# Substitutions in a minibinder against a YciI family protein

The target is a YciI family protein from Pseudomonadota.

Target sequence: MFVVNLSYKKPISEIEKQIEAHRAFLDIYYKGGYFLASGAKNPRNGSIILVNSKIKRDTLEKILLEDPFSIEGIADYEIIEFVPSKYAAILADSI

Starting binder sequence: DLEEFLAAFVDELKDMRPDDPETFIAIQRRLIRYLAVDKKAAPRGMSPRELSLLQEVVRLFVELEDESEDRQARKRKRRKRRRRRRG

Backbone model:
Amino acid sequence: MFVVNLSYKKPISEIEKQIEAHRAFLDIYYKGGYFLASGAKNPRNGSIILVNSKIKRDTLEKILLEDPFSIEGIADYEIIEFVPSKYAAILADSI
Amino acid sequence: DLEEFLAAFVDELKDMRPDDPETFIAIQRRLIRYLAVDKKAAPRGMSPRELSLLQEVVRLFVELEDESEDRQARKRKRRKRRRRRRG
């Protein structure tokens, strides 16, 4: 599984210009069954994307380069890979 | 119409070759742009058929990219860096 940690580098006015395209990007992979959850951090200096293990790391890296927030330099991306040793039963088919 | 767009996109992806990284980028951008506009126009969400087509589009897209990465790993001695290093 992956945790993608976005850290914002630009003010909210730049984020707002790209937010709809960014949402469409997330929806592609969320509805495709690869992204499990995403949301703003608290404090809201970035966001998190939770990604299942059904996609290769190299493919995830390439996909993230085409996020409108990546193209416009709005965020830095950190990909943290981990293998869940424990998980809630409801997640068994998603990880 | 979102259903017609997605169905046509499935057909397009089935005919594609995984060895053109510029085509891969263009497809991803085209899909993002259309969904951003169409999602605004259809606030009630997707029908079951629209969702099924989107899932197929994404699966074909990811499989094309995974296949490209596997081919690059096997064919590294011929040209290992030109298409794969679009990051």

All structures and binding effects described here are computed predictions, not measurements.

## R83E

The short version for R83E is no expected change in binding. Binder position 83, near the end of helix 3, makes no lasting contact with the target as arginine or glutamate, which probably explains why the charge reversal matters little. The starting sequence remains the working design.

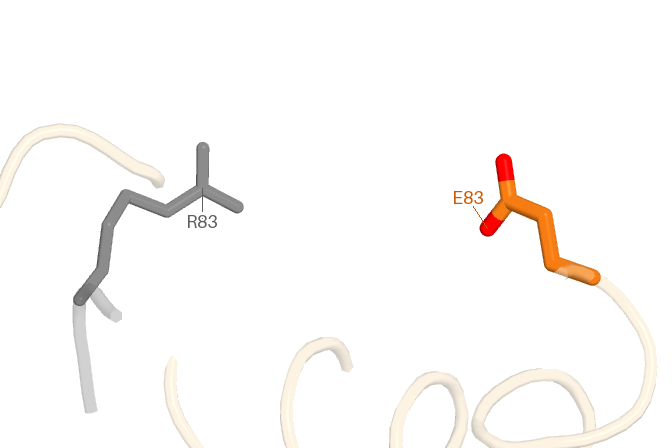
R83E, with the old binder overlaid on the new pose and no target residue near enough to draw; close-ups show old side chains in gray, new ones in orange and target residues in blue. These views use one predicted model apiece and draw its polar contacts as dashes; the discussion ignores those that don't recur across predictions.

## L31M/L54Y

The predicted verdict on L31M/L54Y is reduced binding. In the working design, L31 on helix 2 rests against target I28, and L54 on helix 3 against target K31. The candidate cannot be placed reliably on the target, so its contacts do not reveal which substitution is responsible. Neither is kept.

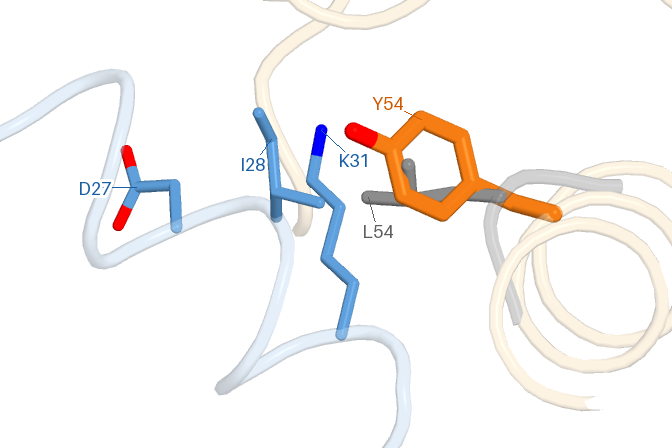
L54Y with target D27, I28 and K31.

## E65M/E69L

With E65M/E69L, predicted binding improves greatly. Both helix 3 glutamates form salt bridges with target K62, but E69 also lies close to the like charge of target D58. M65 preserves the packing against target T59 and K62, and L69 lies across target D58, T59 and K62.

Covering the nonpolar parts of these side chains and removing the repulsion appear to outweigh the lost salt bridges and a lost contact between binder F61 and target Y29. The share of each substitution is unknown. This candidate becomes the working design.

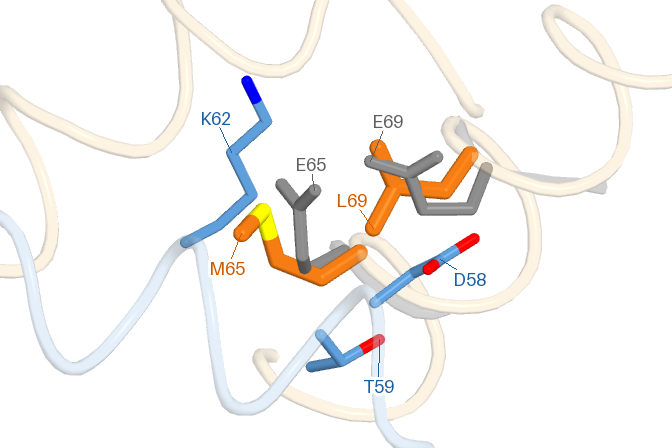
E65M and E69L with target D58, T59 and K62.

## V58H

In short, V58H is predicted to bind much worse. Binder V58, on helix 3, sits among target I28, Y29, G32 and Y34, and the histidine candidate has no dependable pose. A larger, polar ring probably fits poorly in this close, largely nonpolar space. V58 stays.

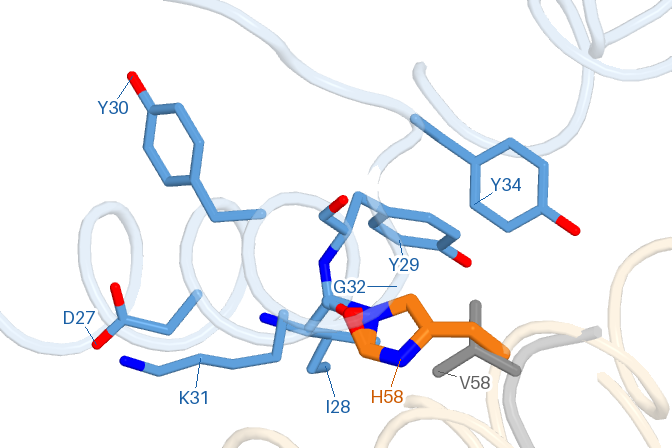
V58H with target residues D27 through G32 and Y34.

## Q28K

The verdict on Q28K is a large drop in predicted binding. Binder Q28, on helix 2, hydrogen bonds to target Y29 and packs against both Y29 and E66. Although lysine might be expected to pair with that glutamate, no convincing complex emerges. The site may need the neutral amide, which can both donate and accept hydrogen bonds, and Q28 is retained.

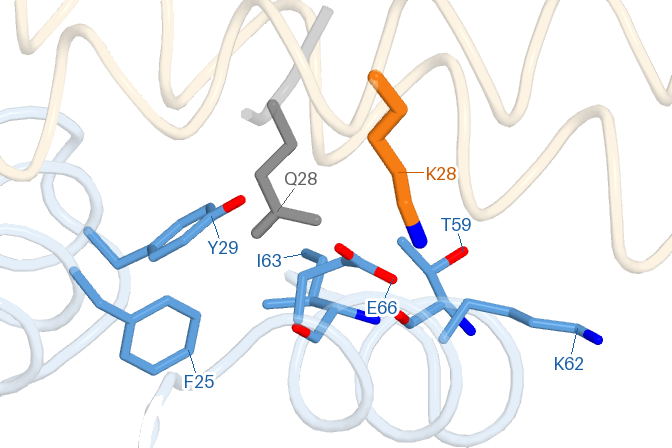
Q28K overlaid on the earlier design's pose, with target F25, Y29, T59, K62, I63 and E66.

## M46F

For M46F, predicted binding holds steady. Methionine and phenylalanine at this binder loop position both lie against target K31, and the ring reaches no new partner. The working design keeps M46.

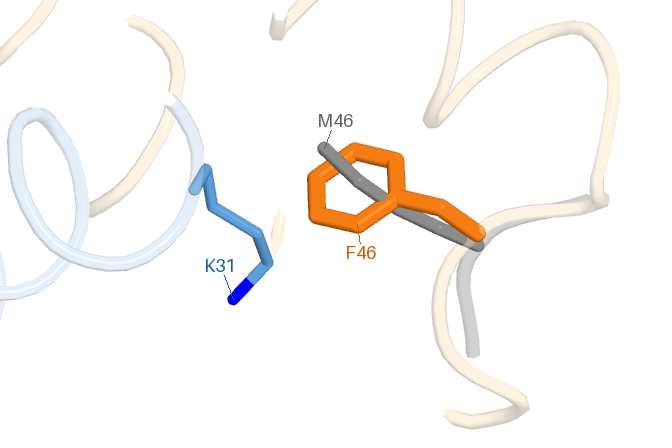
M46F with target K31.

## Q28K/Q55K

The short version for Q28K/Q55K is much worse predicted binding. Binder K28 still touches target E66 but loses the hydrogen bond and packing with target Y29. On helix 3, Q55 hydrogen bonds to the backbone of target K31, whereas K55 only grazes that residue. Binder V62 also loses contact with target I55, and binder D66 stops packing against target K56.

Q28K is strongly unfavorable alone, so the effect of Q55K cannot be judged. Both are dropped.

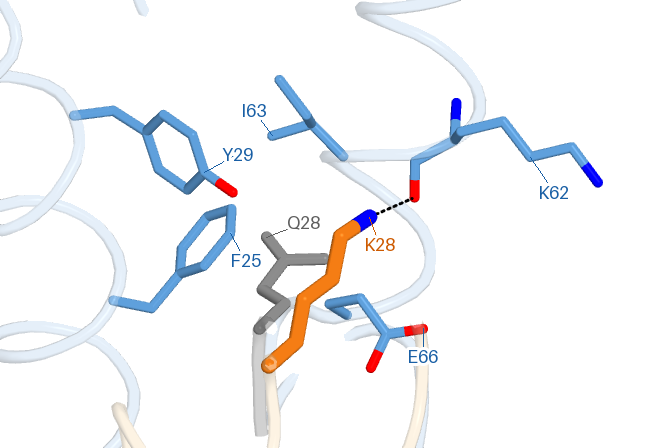
Q28K with target F25, Y29, K62, I63 and E66.

## V58W/D66Q

The computed verdict on V58W/D66Q is sharply reduced binding, and the candidate's placement is uncertain. Tryptophan plausibly overfills the space that binder V58 occupies among target I28, Y29, G32 and Y34. Farther along helix 3, D66Q alters a residue that packs against target K56 and hydrogen bonds to target T59. Either substitution could contribute, and neither is carried forward.

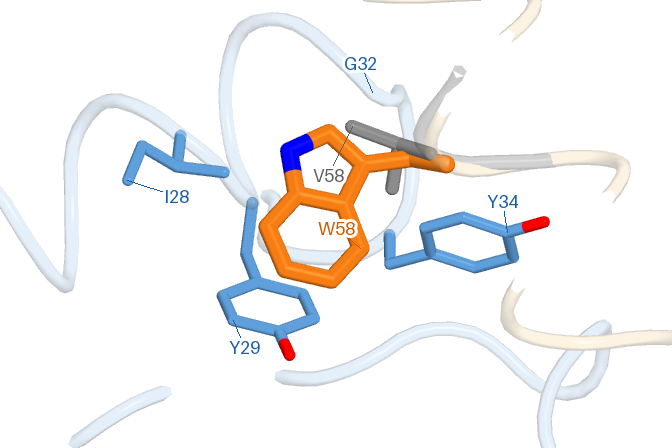
V58W with target I28, Y29, G32 and Y34.

## L54V

Modelled binding improves with L54V. Valine keeps the helix 3 contact with target K31, and the differences appear elsewhere. Binder Q28 gains a hydrogen bond to the backbone of target I63, and binder M65 now packs against I63. Binder Q55 trades its hydrogen bond to the target K31 backbone for contact with target G32.

The shorter side chain may let the helices settle more favorably on the target. V54 joins M65 and L69 in the working design.

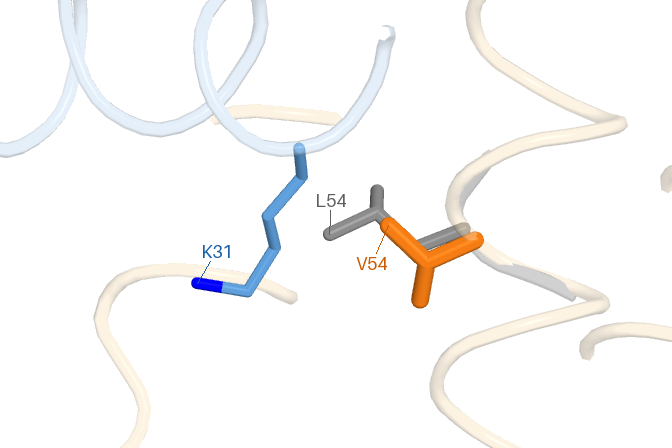
L54V with target K31.

## R59Q

In brief, R59Q is predicted to bind worse. Binder R59, on helix 3, only brushes target Y34, while glutamine packs against Y34 and hydrogen bonds to the backbone of target G32. These added contacts do not explain the decline, and R59 stays.

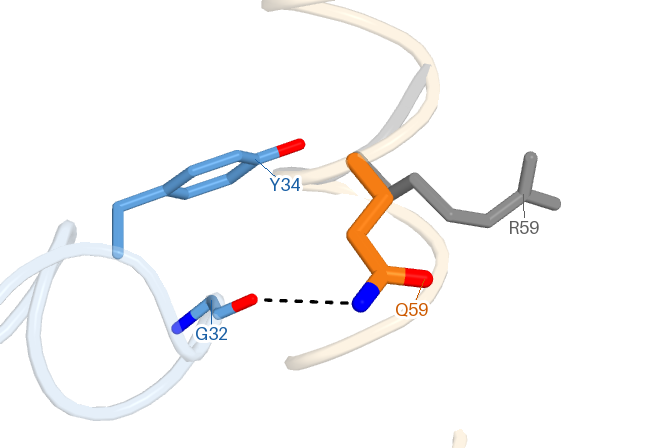
R59Q with target G32 and Y34.

## L31K/F61Y

The verdict on L31K/F61Y is greatly reduced predicted binding, with no trustworthy pose. L31K puts a charge where the binder meets the hydrocarbon side chain of target I28, which could be costly. F61Y adds a hydroxyl to a helix 3 residue that makes only glancing contact with target Y29 and I63. The two effects cannot be separated, and the candidate is set aside.

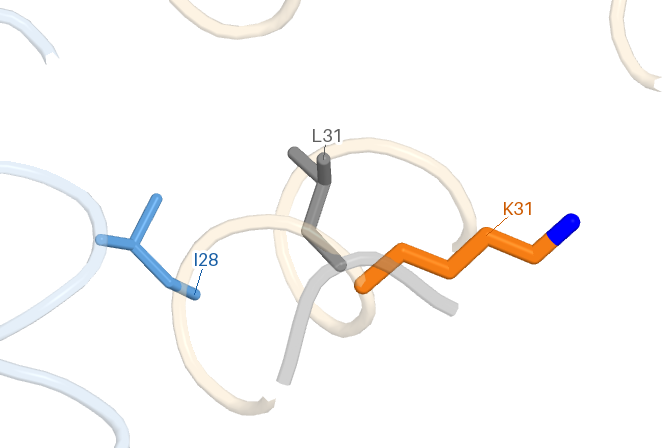
L31K overlaid on the earlier design's pose, with target I28.

## L31W/M65L

With L31W/M65L, predicted binding worsens greatly. Binder W31 still reaches target I28. However, where binder M65 spans target T59, K62 and I63, L65 retains only T59, and binder Q55 loses contact with target G32. The shorter reach of leucine, the bulk of tryptophan or both may be responsible. The working design is unchanged.

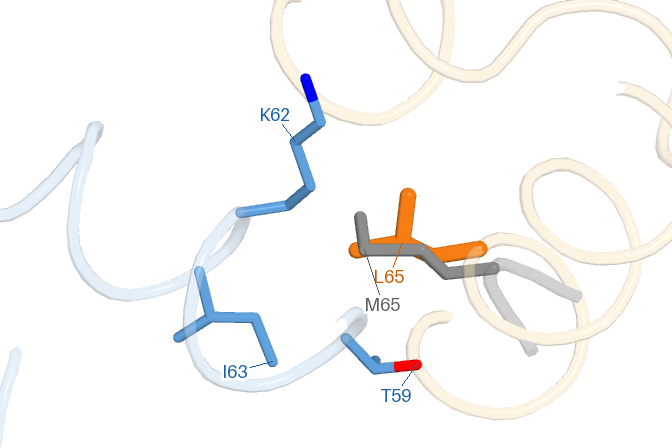
M65L with target T59, K62 and I63.

## L35P

The short version for L35P is worse modelled binding. Binder L35, on helix 2, lies against target I28 and K31, whereas proline holds no lasting contact. Binder Q55 also shifts from target G32 back to its hydrogen bond with the target K31 backbone. Proline lacks a backbone amide hydrogen and may distort the helix as well as remove packing. L35 is kept.

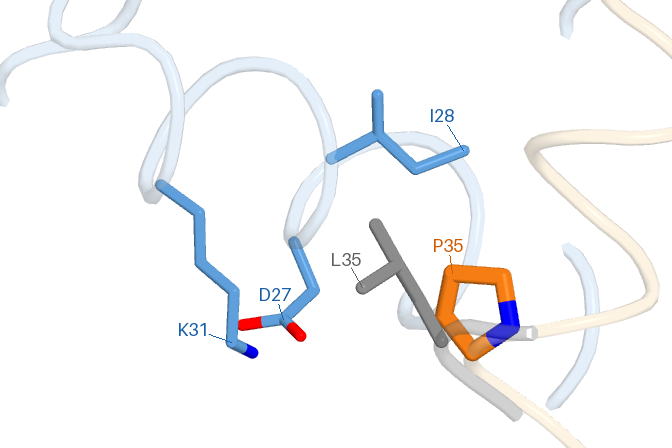
L35P with target D27, I28 and K31.

## V62H

The predicted verdict on V62H is much weaker binding. Binder V62, on helix 3, nestles against target Y34 and I55, and the histidine candidate finds no well-defined position on the target. As at binder position 58, a polar ring seems a poor replacement for a compact hydrophobic group. V62 remains.

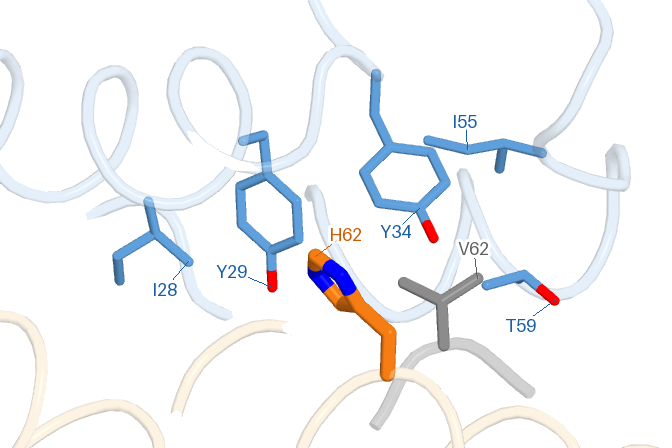
V62H with target I28, Y29, Y34, I55 and T59.

## R59S/D66A

For R59S/D66A, computed binding falls steeply. Binder S59 only skims target G32 and Y34, much as arginine skims Y34. Binder A66 gives up the packing against target K56 and the hydrogen bond to target T59, and binder Q55 again moves from target G32 to the K31 backbone.

The clearest loss of contacts is at position 66, but replacing R59 alone with glutamine is also unfavorable, so both substitutions may matter. Neither is adopted.

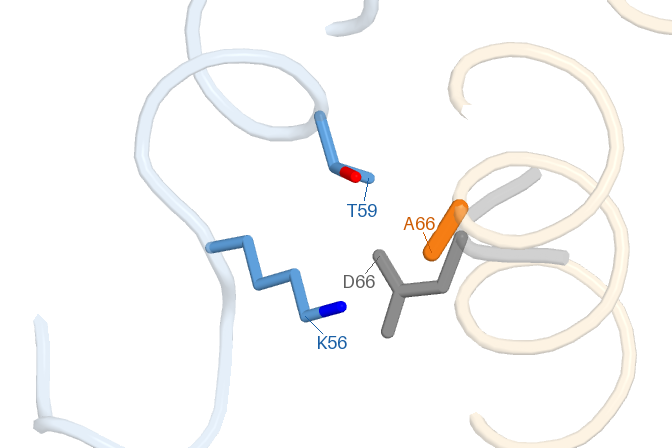
D66A with target K56 and T59.

## L31Y

In short, L31Y is expected to bind much worse. Tyrosine fails to maintain the leucine's contact with target I28, and the interface rearranges. Binder Q28 and M65 lose their interactions with target I63, and binder Q55 leaves target G32 for the K31 backbone.

Binder E22 gains a salt bridge with target K62 and binder R29 packs against target E66, but these apparently do not compensate. A rigid aromatic ring seems ill suited to this site, and the substitution is discarded.

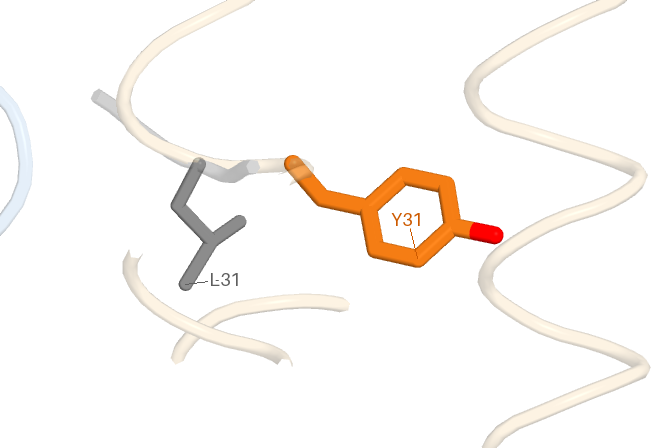
L31Y, with the old binder overlaid on the new pose and no target residue near enough to draw.

## M65D

The verdict on M65D is a large loss of predicted binding, and no reliable complex is obtained. Aspartate could in principle pair with target K62, but it is short and charged, and probably cannot cover target T59, K62 and I63 as methionine does. M65 stays.

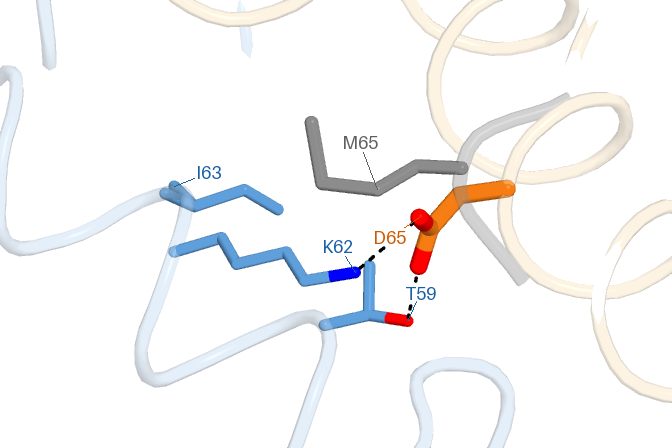
M65D with target T59, K62 and I63.

## L31M

With L31M, predicted binding improves. Methionine keeps the contact with target I28. Nearby, binder L35 loses contact with I28, while binder A36 gains one with target A24. A flexible, unbranched side chain may allow this end of helix 2 to seat better.

The result points to L54Y as the likelier liability in L31M/L54Y, although the surrounding sequence differs. M31 enters the working design.

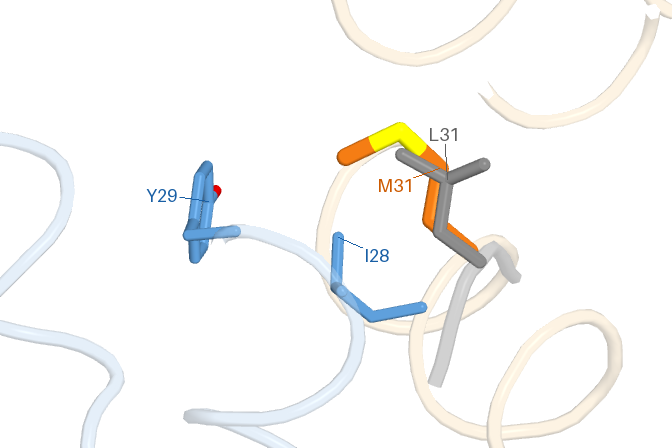
L31M with target I28 and Y29.

## The final design

The best design carries L31M/L54V/E65M/E69L. It has a confidently modelled interface and is predicted to bind far better than the starting sequence.

Final binder sequence: DLEEFLAAFVDELKDMRPDDPETFIAIQRRMIRYLAVDKKAAPRGMSPRELSLVQEVVRLFVELMDESLDRQARKRKRRKRRRRRRG

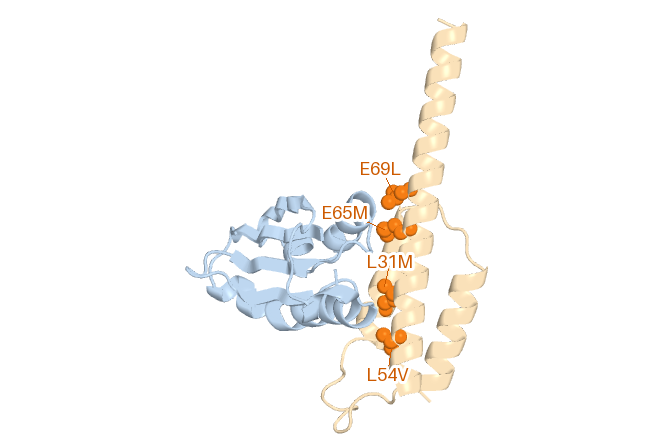
The final complex, with the target in pale blue, the binder in pale orange and the side chains that differ from the start as orange spheres.

## What the predictions favor against this target

The predictions favor compact hydrophobic residues at the center of the interface: binder V58 against target I28, Y29, G32 and Y34, and binder V62 against target Y34 and I55. Beside them, flexible M31 suits target I28, and small V54 suits target K31. Across target D58, T59, K62 and I63, the nonpolar pair M65 and L69 is preferred to glutamates, despite the salt bridges those can form.

Among polar residues, the clearest preference is for binder Q28, which hydrogen bonds to target Y29 and the I63 backbone. Binder R59 also appears worth keeping, and D66 may be, though it is never changed alone. The final model further includes binder I32 against target A24, F25 and I28, and salt bridges from binder R29 to target E66 and from binder D70 to target K56, none of them probed by substitution.

At binder positions, the predictions argue against bulky rings at 31, 58 and 62, lysine at 28, aspartate at 65 and proline at 35. The substitutions tried at 46 and 83 make little difference. Overall, the predictions favor side chains sized to the target's surface, and an extra hydrogen bond or salt bridge does not by itself mean better predicted binding.